The target is a KaiB domain-containing protein from Bacteria, and the binder is an antibody Fv, each chain numbered sequentially from its first residue.

Target sequence: MFQLRLYVAGQTQRSRDAMRDLSALLEATMAGRYSLVIVDVLKEPEQAREYDVFATPTLVKSNPPPVRKVVGNFRDPERVLAGLGMRP

Starting antibody, heavy and light chains: VH: QVQLVESGGGVVQPGRSLRLSCAASGFTIDDYSVHWVRQAPGKGLEWVALILFPFDLKYYADSVKGRFTISRDNSKNTVYLQVNTLRAEDTALYYCARDNLKNRISPRPYFDYWGQGTLVTVSS VL: QSVLTQPPSVSAAPGQMVTISCSGSSSKVDLGGVSWYQHLPGTAPKLLIYDANKRPSGIPDRFSGSKSGTSVTLGITGLQTGDEADYYCGTKGSGSLGWVFGGGTKLTVL

Structure prediction before any mutation:
Amino acid sequence: MFQLRLYVAGQTQRSRDAMRDLSALLEATMAGRYSLVIVDVLKEPEQAREYDVFATPTLVKSNPPPVRKVVGNFRDPERVLAGLGMRP
Amino acid sequence: QVQLVESGGGVVQPGRSLRLSCAASGFTIDDYSVHWVRQAPGKGLEWVALILFPFDLKYYADSVKGRFTISRDNSKNTVYLQVNTLRAEDTALYYCARDNLKNRISPRPYFDYWGQGTLVTVSS
Amino acid sequence: QSVLTQPPSVSAAPGQMVTISCSGSSSKVDLGGVSWYQHLPGTAPKLLIYDANKRPSGIPDRFSGSKSGTSVTLGITGLQTGDEADYYCGTKGSGSLGWVFGGGTKLTVL
């Protein structure tokens, strides 16, 4: 079970695009094997400190170890999977 | 007490529109994904639409895509389904249902609470 | 044809046991995420089982779920006349956030 956290800043088009692209990738590659928590850093800024998140959108894989981060966007599945350390 | 109450159903002619409401109490509706599910007379349950936590991404069954619009008004703790260009096959009892997880997306969602339904009858 | 297949009806006498199957292609649905709903006409549907085999608080243990290969099964033991209802399985569609239900099973308690 992969534990993932998506950090965004507010309800913007960038946040919606990130969520859409990420959900499509997760369903195509990890269906049934992930949990995704969404953190809006404008509402809960203290949660960004836990994983040193300084930019949004940022995807964090908090489990399994090691902790990995992907910053910017999630349009390229190969880039995202590589950034999470999950390429076959 | 978690509760969902649907309203806005009625008898309408083909081609007309209605706005269905799903009012929540006992929880903040903005924290959850919410679905509409309908049941036509003598038929089974059919999923209709989803408004996704947190950014109100919207998903629809193919049978209603382009005709129905789901939306949310957080100040009223309410989700809406705008049902346009109604056809006879849209006659159904319409339920709203809460997706089970607060503030997250589950790969294995389920509907923990349902409303009692609001009836839409499309007849000439 | 529904993506999730259920028998249209089952029946048994009070005190007996029934099973209701729900089958689907693993390429189109996640059977491990199946939930079961009891629907008495004129009432809201009621969650009985989630994650194929887990029972929410308040549901009697005579309702059970299991998963085997290509199907998920709802089991009901100690049948009561009040169990006469329609039963639906449902899960999220693969590759999307959309939902699918089975066609439903009418349980008659004779």

Every effect on binding described here is a prediction drawn from modelled structures, and neither the structures nor the outcomes have been measured.

The first variant carries one substitution in CDR-H2, heavy Leu57 to Asp. In the starting antibody, which is the first incumbent, Leu57 packs against target Arg16, Met19 and Arg20. The substitution is disfavored by the calculation, and the incumbent stays. The model no longer places the complex reliably, so no new contacts can be read for Asp57. A likely reason is that a small charged side chain gives up the apolar contact with Met19, and any attraction to the two arginines does not make up for it.

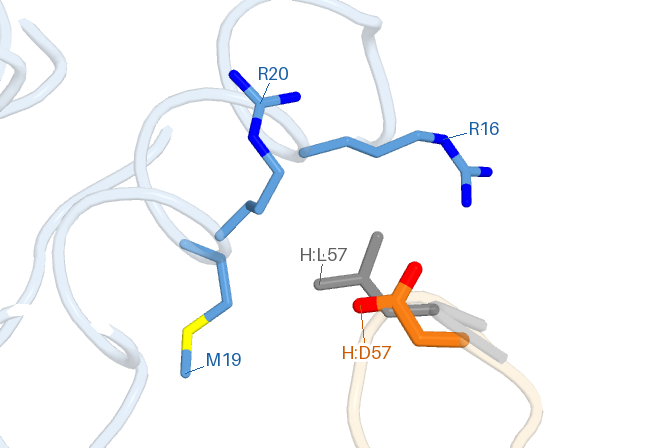
Heavy Leu57 to Asp, with the old side chain in gray, the new one in orange and target Arg16, Met19 and Arg20 in blue. Each close-up shows one of several predicted models, with close polar atoms joined by dashes; the text counts only contacts that most of the models share.

Three substitutions come together in the next variant: heavy Arg108 to Leu in CDR-H3, and light Gly93 to Glu and Leu97 to Asp in CDR-L3. In the incumbent all three residues sit at the margin, Arg108 near target Gly32, Gly93 near Glu27 and Leu97 near Ser23. The modelled interface deteriorates greatly, and the incumbent is kept. The pose is again unreliable. Two new acids close to the negatively charged Glu27 could plausibly cause repulsion, but the three changes cannot be separated.

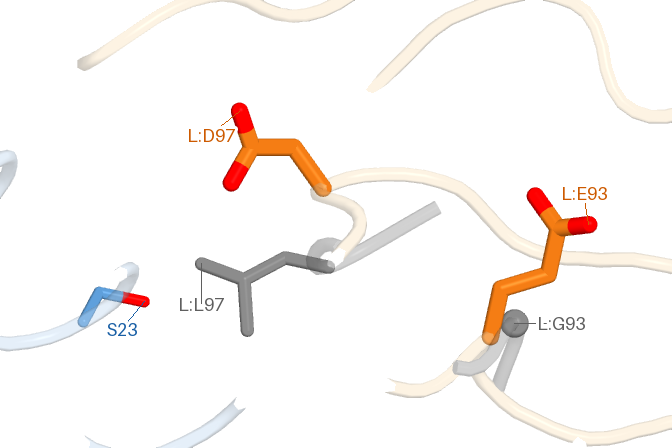
Light Leu97 to Asp and Gly93 to Glu, shown with target Ser23.

Light Ser96 to Thr, also in CDR-L3, is tried alone. Ser96 lies at the edge of the interface, only just reaching target Glu27. The calculation sees almost no difference, so the incumbent stands. Thr96 keeps the same marginal position, as might be expected when one small hydroxyl side chain replaces another.

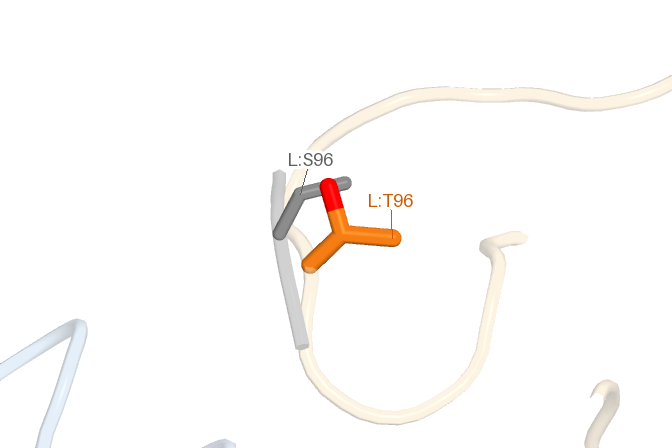
Light Ser96 to Thr, with no target residue close enough to be drawn.

In CDR-H3, heavy Asn103 is replaced by Leu. Asn103 comes near target Val37 and Ile38 without making a firm contact. With Leu there, the modelled interaction gets much stronger, and this variant becomes the incumbent. Leu103 now forms a backbone-to-backbone hydrogen bond with Ile38. Elsewhere, heavy Tyr59 gains a hydrogen bond to Ser23, while heavy Pro54 shifts its packing from Ile38 to Gln11 and heavy Phe55 gives up Gln11. An apolar side chain probably suits the neighborhood of Val37 and Ile38 better than a polar amide.

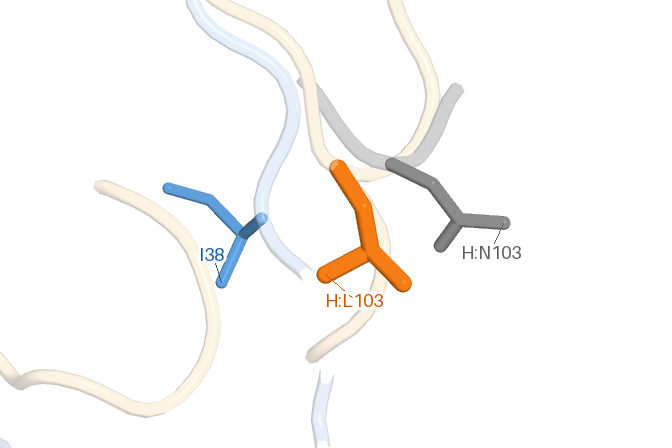
Heavy Asn103 to Leu, shown with target Ile38.

Light Ser96 to Thr returns, now alongside Leu103. In this incumbent the backbone of Ser96 hydrogen-bonds to target Glu27. This time the modelled interaction gets weaker, and the substitution is not carried forward. Thr96 retains the same backbone hydrogen bond, so the listed contacts do not explain the loss.

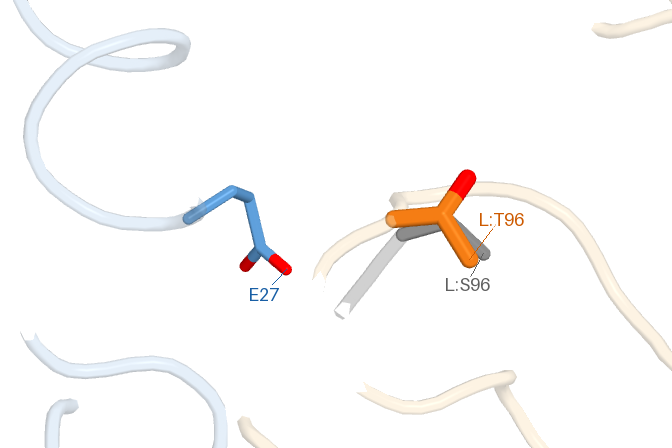
Light Ser96 to Thr in the Leu103 background, shown with target Glu27.

The next variant changes heavy Pro54 to Met in CDR-H2. Pro54 packs only on target Gln11. The modelled interface improves, and Met54 joins Leu103 in the new incumbent. Met54 covers Gln11, Ile38 and Asp40, and nearby heavy Leu52 comes to pack on Met19. The longer, flexible, apolar side chain likely gains by spreading over more of the target surface.

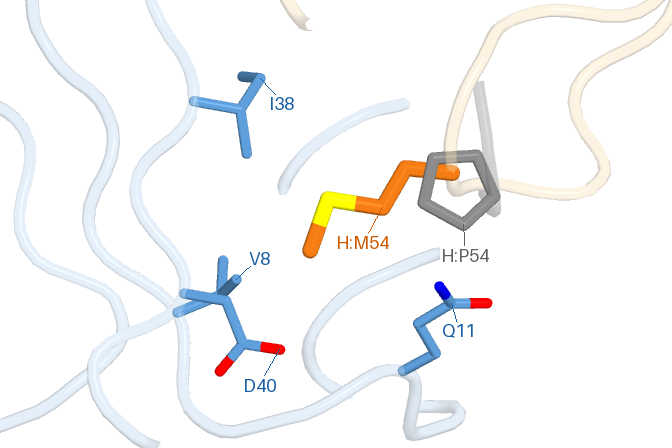
Heavy Pro54 to Met, shown with target Val8, Gln11, Ile38 and Asp40.

Heavy Arg108 to Asp reverses a charge in CDR-H3. Arg108 has no steady contact with the target. The substitution is neither favored nor disfavored, and the incumbent remains. Asp108 is equally detached. Heavy Pro107 loses its packing on Tyr34 and light Ser96 its backbone hydrogen bond to Glu27, apparently at little cost.

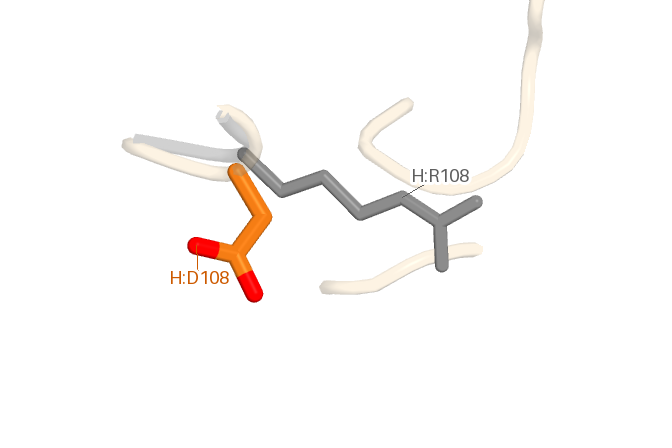
Heavy Arg108 to Asp, with no target residue close enough to be drawn.

Another triple variant combines heavy Met54 to His, Tyr59 to Thr and Ile105 to Trp. Met54 packs on target Gln11, Ile38 and Asp40; Tyr59 hydrogen-bonds to Ser23; and Ile105, in CDR-H3, packs on Tyr34 and Leu36 while pairing with Leu36 through the backbone. The combination is strongly disfavored by the calculation, leaving the incumbent in place. His54 hydrogen-bonds to Gln11 and Asp40 but abandons Ile38, and Thr59 reaches nothing steadily. Trp105 actually adds contacts, with Met19 and Ser23, and a hydrogen bond to Tyr34. More contacts therefore do not mean a better prediction here; the bulk of Trp may strain the fit, though no single change can be blamed.

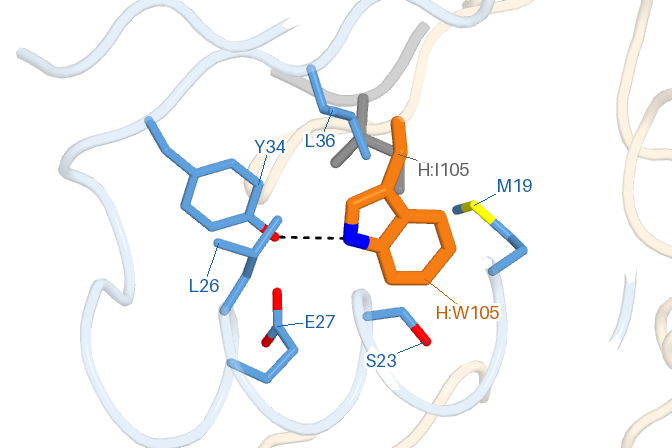
Heavy Ile105 to Trp, shown with target Met19, Ser23, Leu26, Glu27, Tyr34 and Leu36.

Light Asp30 to Asn, in CDR-L1, removes a charge from a residue with no steady target contact. The modelled interaction is essentially unchanged, and the incumbent holds. Asn30 also stays clear of the target, which fits the flat result, although heavy Pro107 loses its packing on Tyr34.

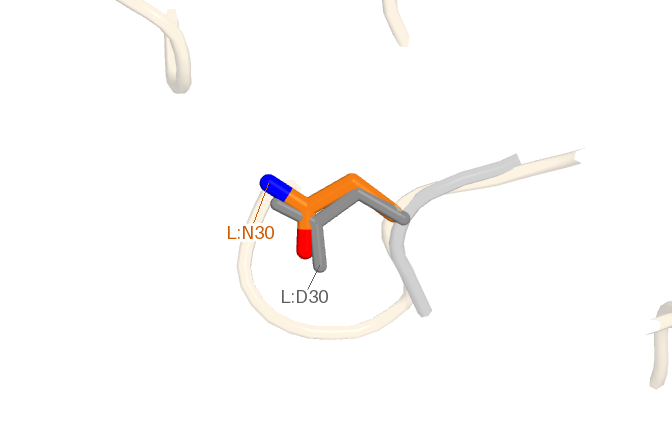
Light Asp30 to Asn, with no target residue close enough to be drawn.

Asn30 reappears beside two further substitutions, heavy Pro109 to Leu in CDR-H3 and light Ser94 to Tyr in CDR-L3. None of the three original residues holds a steady target contact. Together they are favored by the calculation, and all three enter the incumbent. Tyr94 packs on target Ala31 and Gly32, whereas Leu109 and Asn30 remain out of contact. Heavy Arg104 gains a hydrogen bond to Ser35 and light Gly95 a backbone hydrogen bond to Glu27. The broad aromatic ring of Tyr94 may contribute, but Leu109 has not been tested separately.

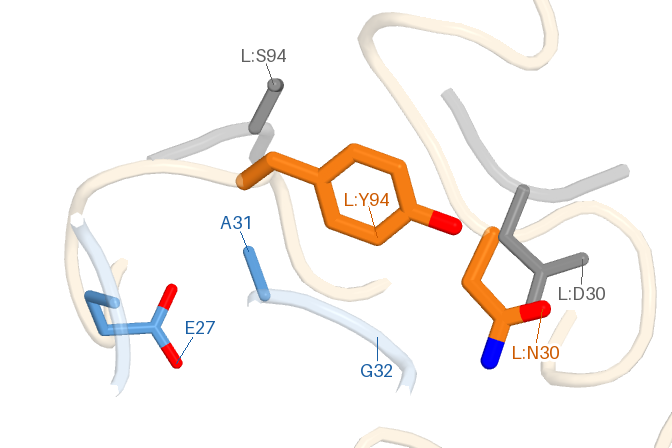
Light Ser94 to Tyr and Asp30 to Asn, shown with target Glu27, Ala31 and Gly32.

Light Ser96 is next changed to Asn. Its backbone hydrogen-bonds to target Glu27 in the incumbent. The outcome is level, and Ser96 is retained. Asn96 merely comes near Glu27, which suggests that this hydrogen bond adds little by itself.

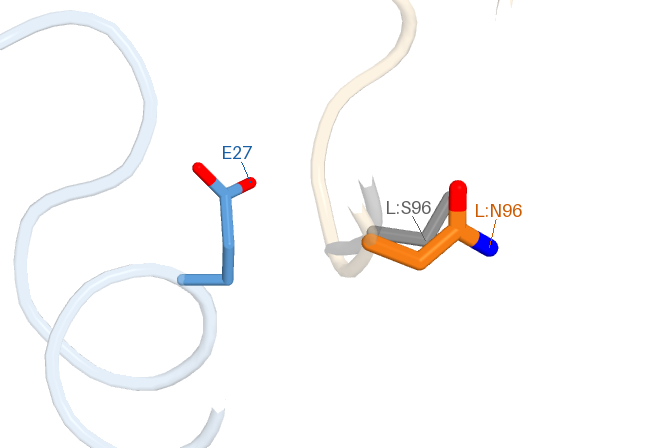
Light Ser96 to Asn, shown with target Glu27.

One variant then joins heavy Leu57 to Glu, heavy Ile105 to Leu and light Ser96 to Pro. Leu57 packs on target Met19 and Arg20; Ile105 packs on Met19, Tyr34 and Leu36 and shares a backbone hydrogen bond with Leu36; Ser96 has its backbone hydrogen bond to Glu27. The modelled interface deteriorates sharply, and the incumbent is unchanged. Glu57 keeps Arg20 but loses Met19, Leu105 loses Tyr34, and Pro96 has no steady contact. Placing a charge where Leu57 met Met19 is one plausible cost, but the shares of the three changes remain unknown.

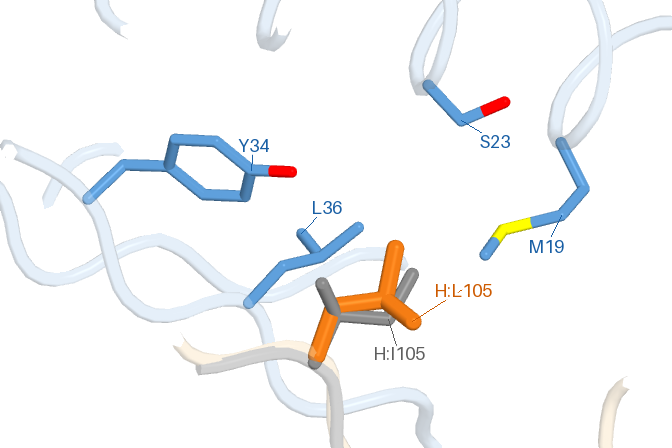
Heavy Ile105 to Leu, shown with target Met19, Ser23, Tyr34 and Leu36.

Aromatic changes follow in a single variant: heavy Phe55 to Tyr, heavy Tyr59 to Trp and light Leu97 to Phe. Phe55 packs on target Val8, Ser15, Arg16, Met19 and Ile38, Tyr59 hydrogen-bonds to Ser23, and Leu97 packs on Glu27. The modelled interaction gets much weaker, so none is adopted. Tyr55 loses Val8, and Trp59 only approaches Ser23, while Phe97 adds packing on Ser23. The added hydroxyl of Tyr55 may sit poorly among apolar neighbors, but the trio hides each individual effect.

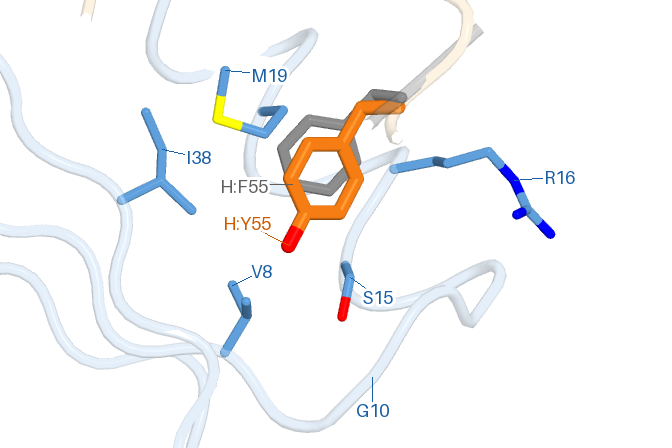
Heavy Phe55 to Tyr, shown with target Val8, Gly10, Ser15, Arg16, Met19 and Ile38.

Heavy Pro107 to Ala trims a CDR-H3 residue that packs on target Met1 and Gly32. The calculation is indifferent, and the incumbent persists. Ala107 hardly reaches Gly32, so the contact lost with the smaller side chain seems to matter little.

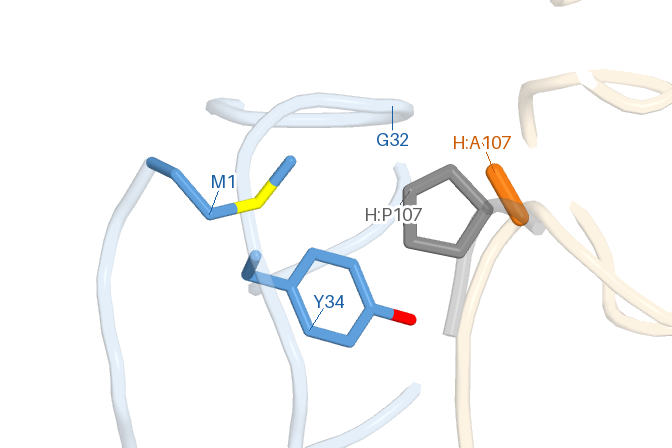
Heavy Pro107 to Ala, shown with target Met1, Gly32 and Tyr34.

Light Tyr94 to Gly removes the side chain that packs on target Ala31 and Gly32. The modelled interaction is about as strong as before, and Tyr94 stays in the incumbent. Gly94 has no steady contact, and the neighboring Gly95 loses its backbone hydrogen bond to Glu27. The packing by Tyr94 therefore appears dispensable in this background.

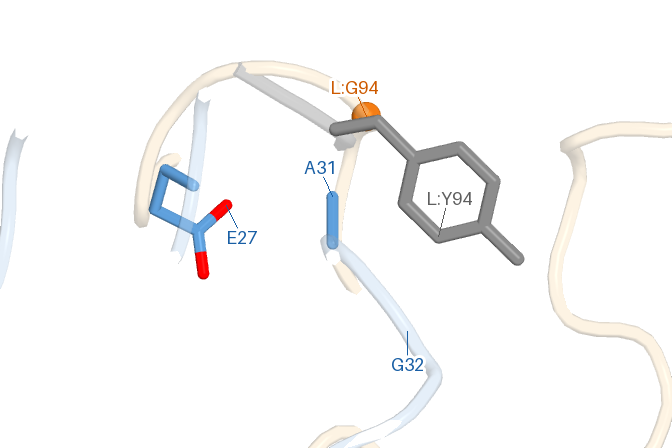
Light Tyr94 to Gly, shown with target Glu27, Ala31 and Gly32.

Three substitutions are combined again: heavy Met54 to Glu, heavy Phe55 to Tyr and light Tyr94 to Val. Met54 packs on target Gln11 and Asp40, Phe55 on Val8, Ser15, Arg16, Met19 and Ile38, and Tyr94 on Ala31 and Gly32. The combination is disfavored by the calculation, and the incumbent survives. Glu54 forms a salt bridge with Lys43 but lies close to the like-charged Asp40, a plausible source of repulsion. Tyr55 keeps all of Phe55's packing, and Val94 only nears Ala31. Heavy Asp30 loses its hydrogen bond to Gln11 and Ile105 its packing on Met19, so the cause stays unresolved.

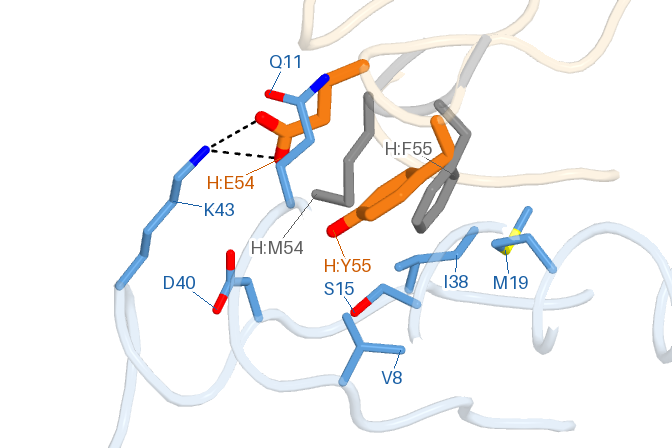
Heavy Phe55 to Tyr and Met54 to Glu, shown with target Val8, Gln11, Ser15, Met19, Ile38, Asp40 and Lys43.

The overall best is the incumbent with heavy Met54, Leu103 and Leu109 and light Asn30 and Tyr94, and its modelled interaction is much stronger than that of the starting antibody.

Final antibody, heavy and light chains: VH: QVQLVESGGGVVQPGRSLRLSCAASGFTIDDYSVHWVRQAPGKGLEWVALILFMFDLKYYADSVKGRFTISRDNSKNTVYLQVNTLRAEDTALYYCARDNLKLRISPRLYFDYWGQGTLVTVSS VL: QSVLTQPPSVSAAPGQMVTISCSGSSSKVNLGGVSWYQHLPGTAPKLLIYDANKRPSGIPDRFSGSKSGTSVTLGITGLQTGDEADYYCGTKGYGSLGWVFGGGTKLTVL

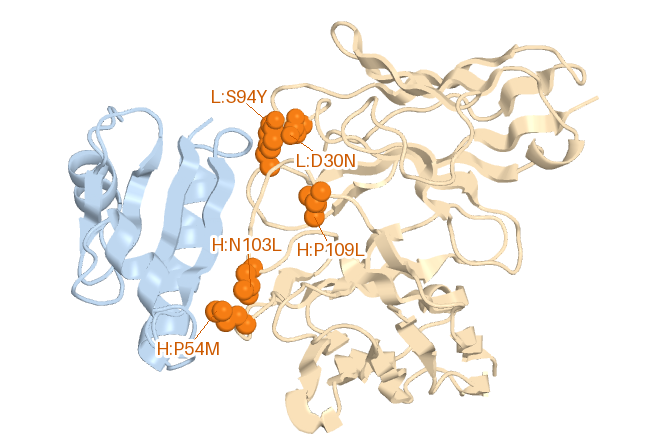
The whole final complex, with the target in pale blue, the antibody in pale orange and the side chains that differ from the start as orange spheres.

For this target, the predictions favor a heavy chain that carries most of the interface. Around target Met19, Val37 and Ile38 they favor apolar side chains: Leu at heavy 103 over Asn, Met at 54 over Pro, and Leu at 57 over Asp. Glu at 57 also appears in a losing combination, so acids there are best avoided despite the nearby arginines. Phe55 and Ile105 make broad apolar contacts and are sensible to keep, although their replacements were tried only in combinations. The same doubt applies to Tyr59, whose hydrogen bond to Ser23 is lost in both losing combinations that alter it.

Polar partners matter at the edges. In the final model, heavy Asp30 bridges to Lys43, heavy Arg104 hydrogen-bonds to Ser35, and light Lys92 bridges to Glu27; none of these was varied. Extra acids near Glu27 or Asp40 look risky, though they too were tested only in groups. Light 94 and heavy 107 and 108 tolerate single changes in the backgrounds tested. Light 96 accepts Asn, but its response to Thr depends on the background. Such positions offer freedom for other needs, while the predictions favor protecting the apolar heavy-chain core first.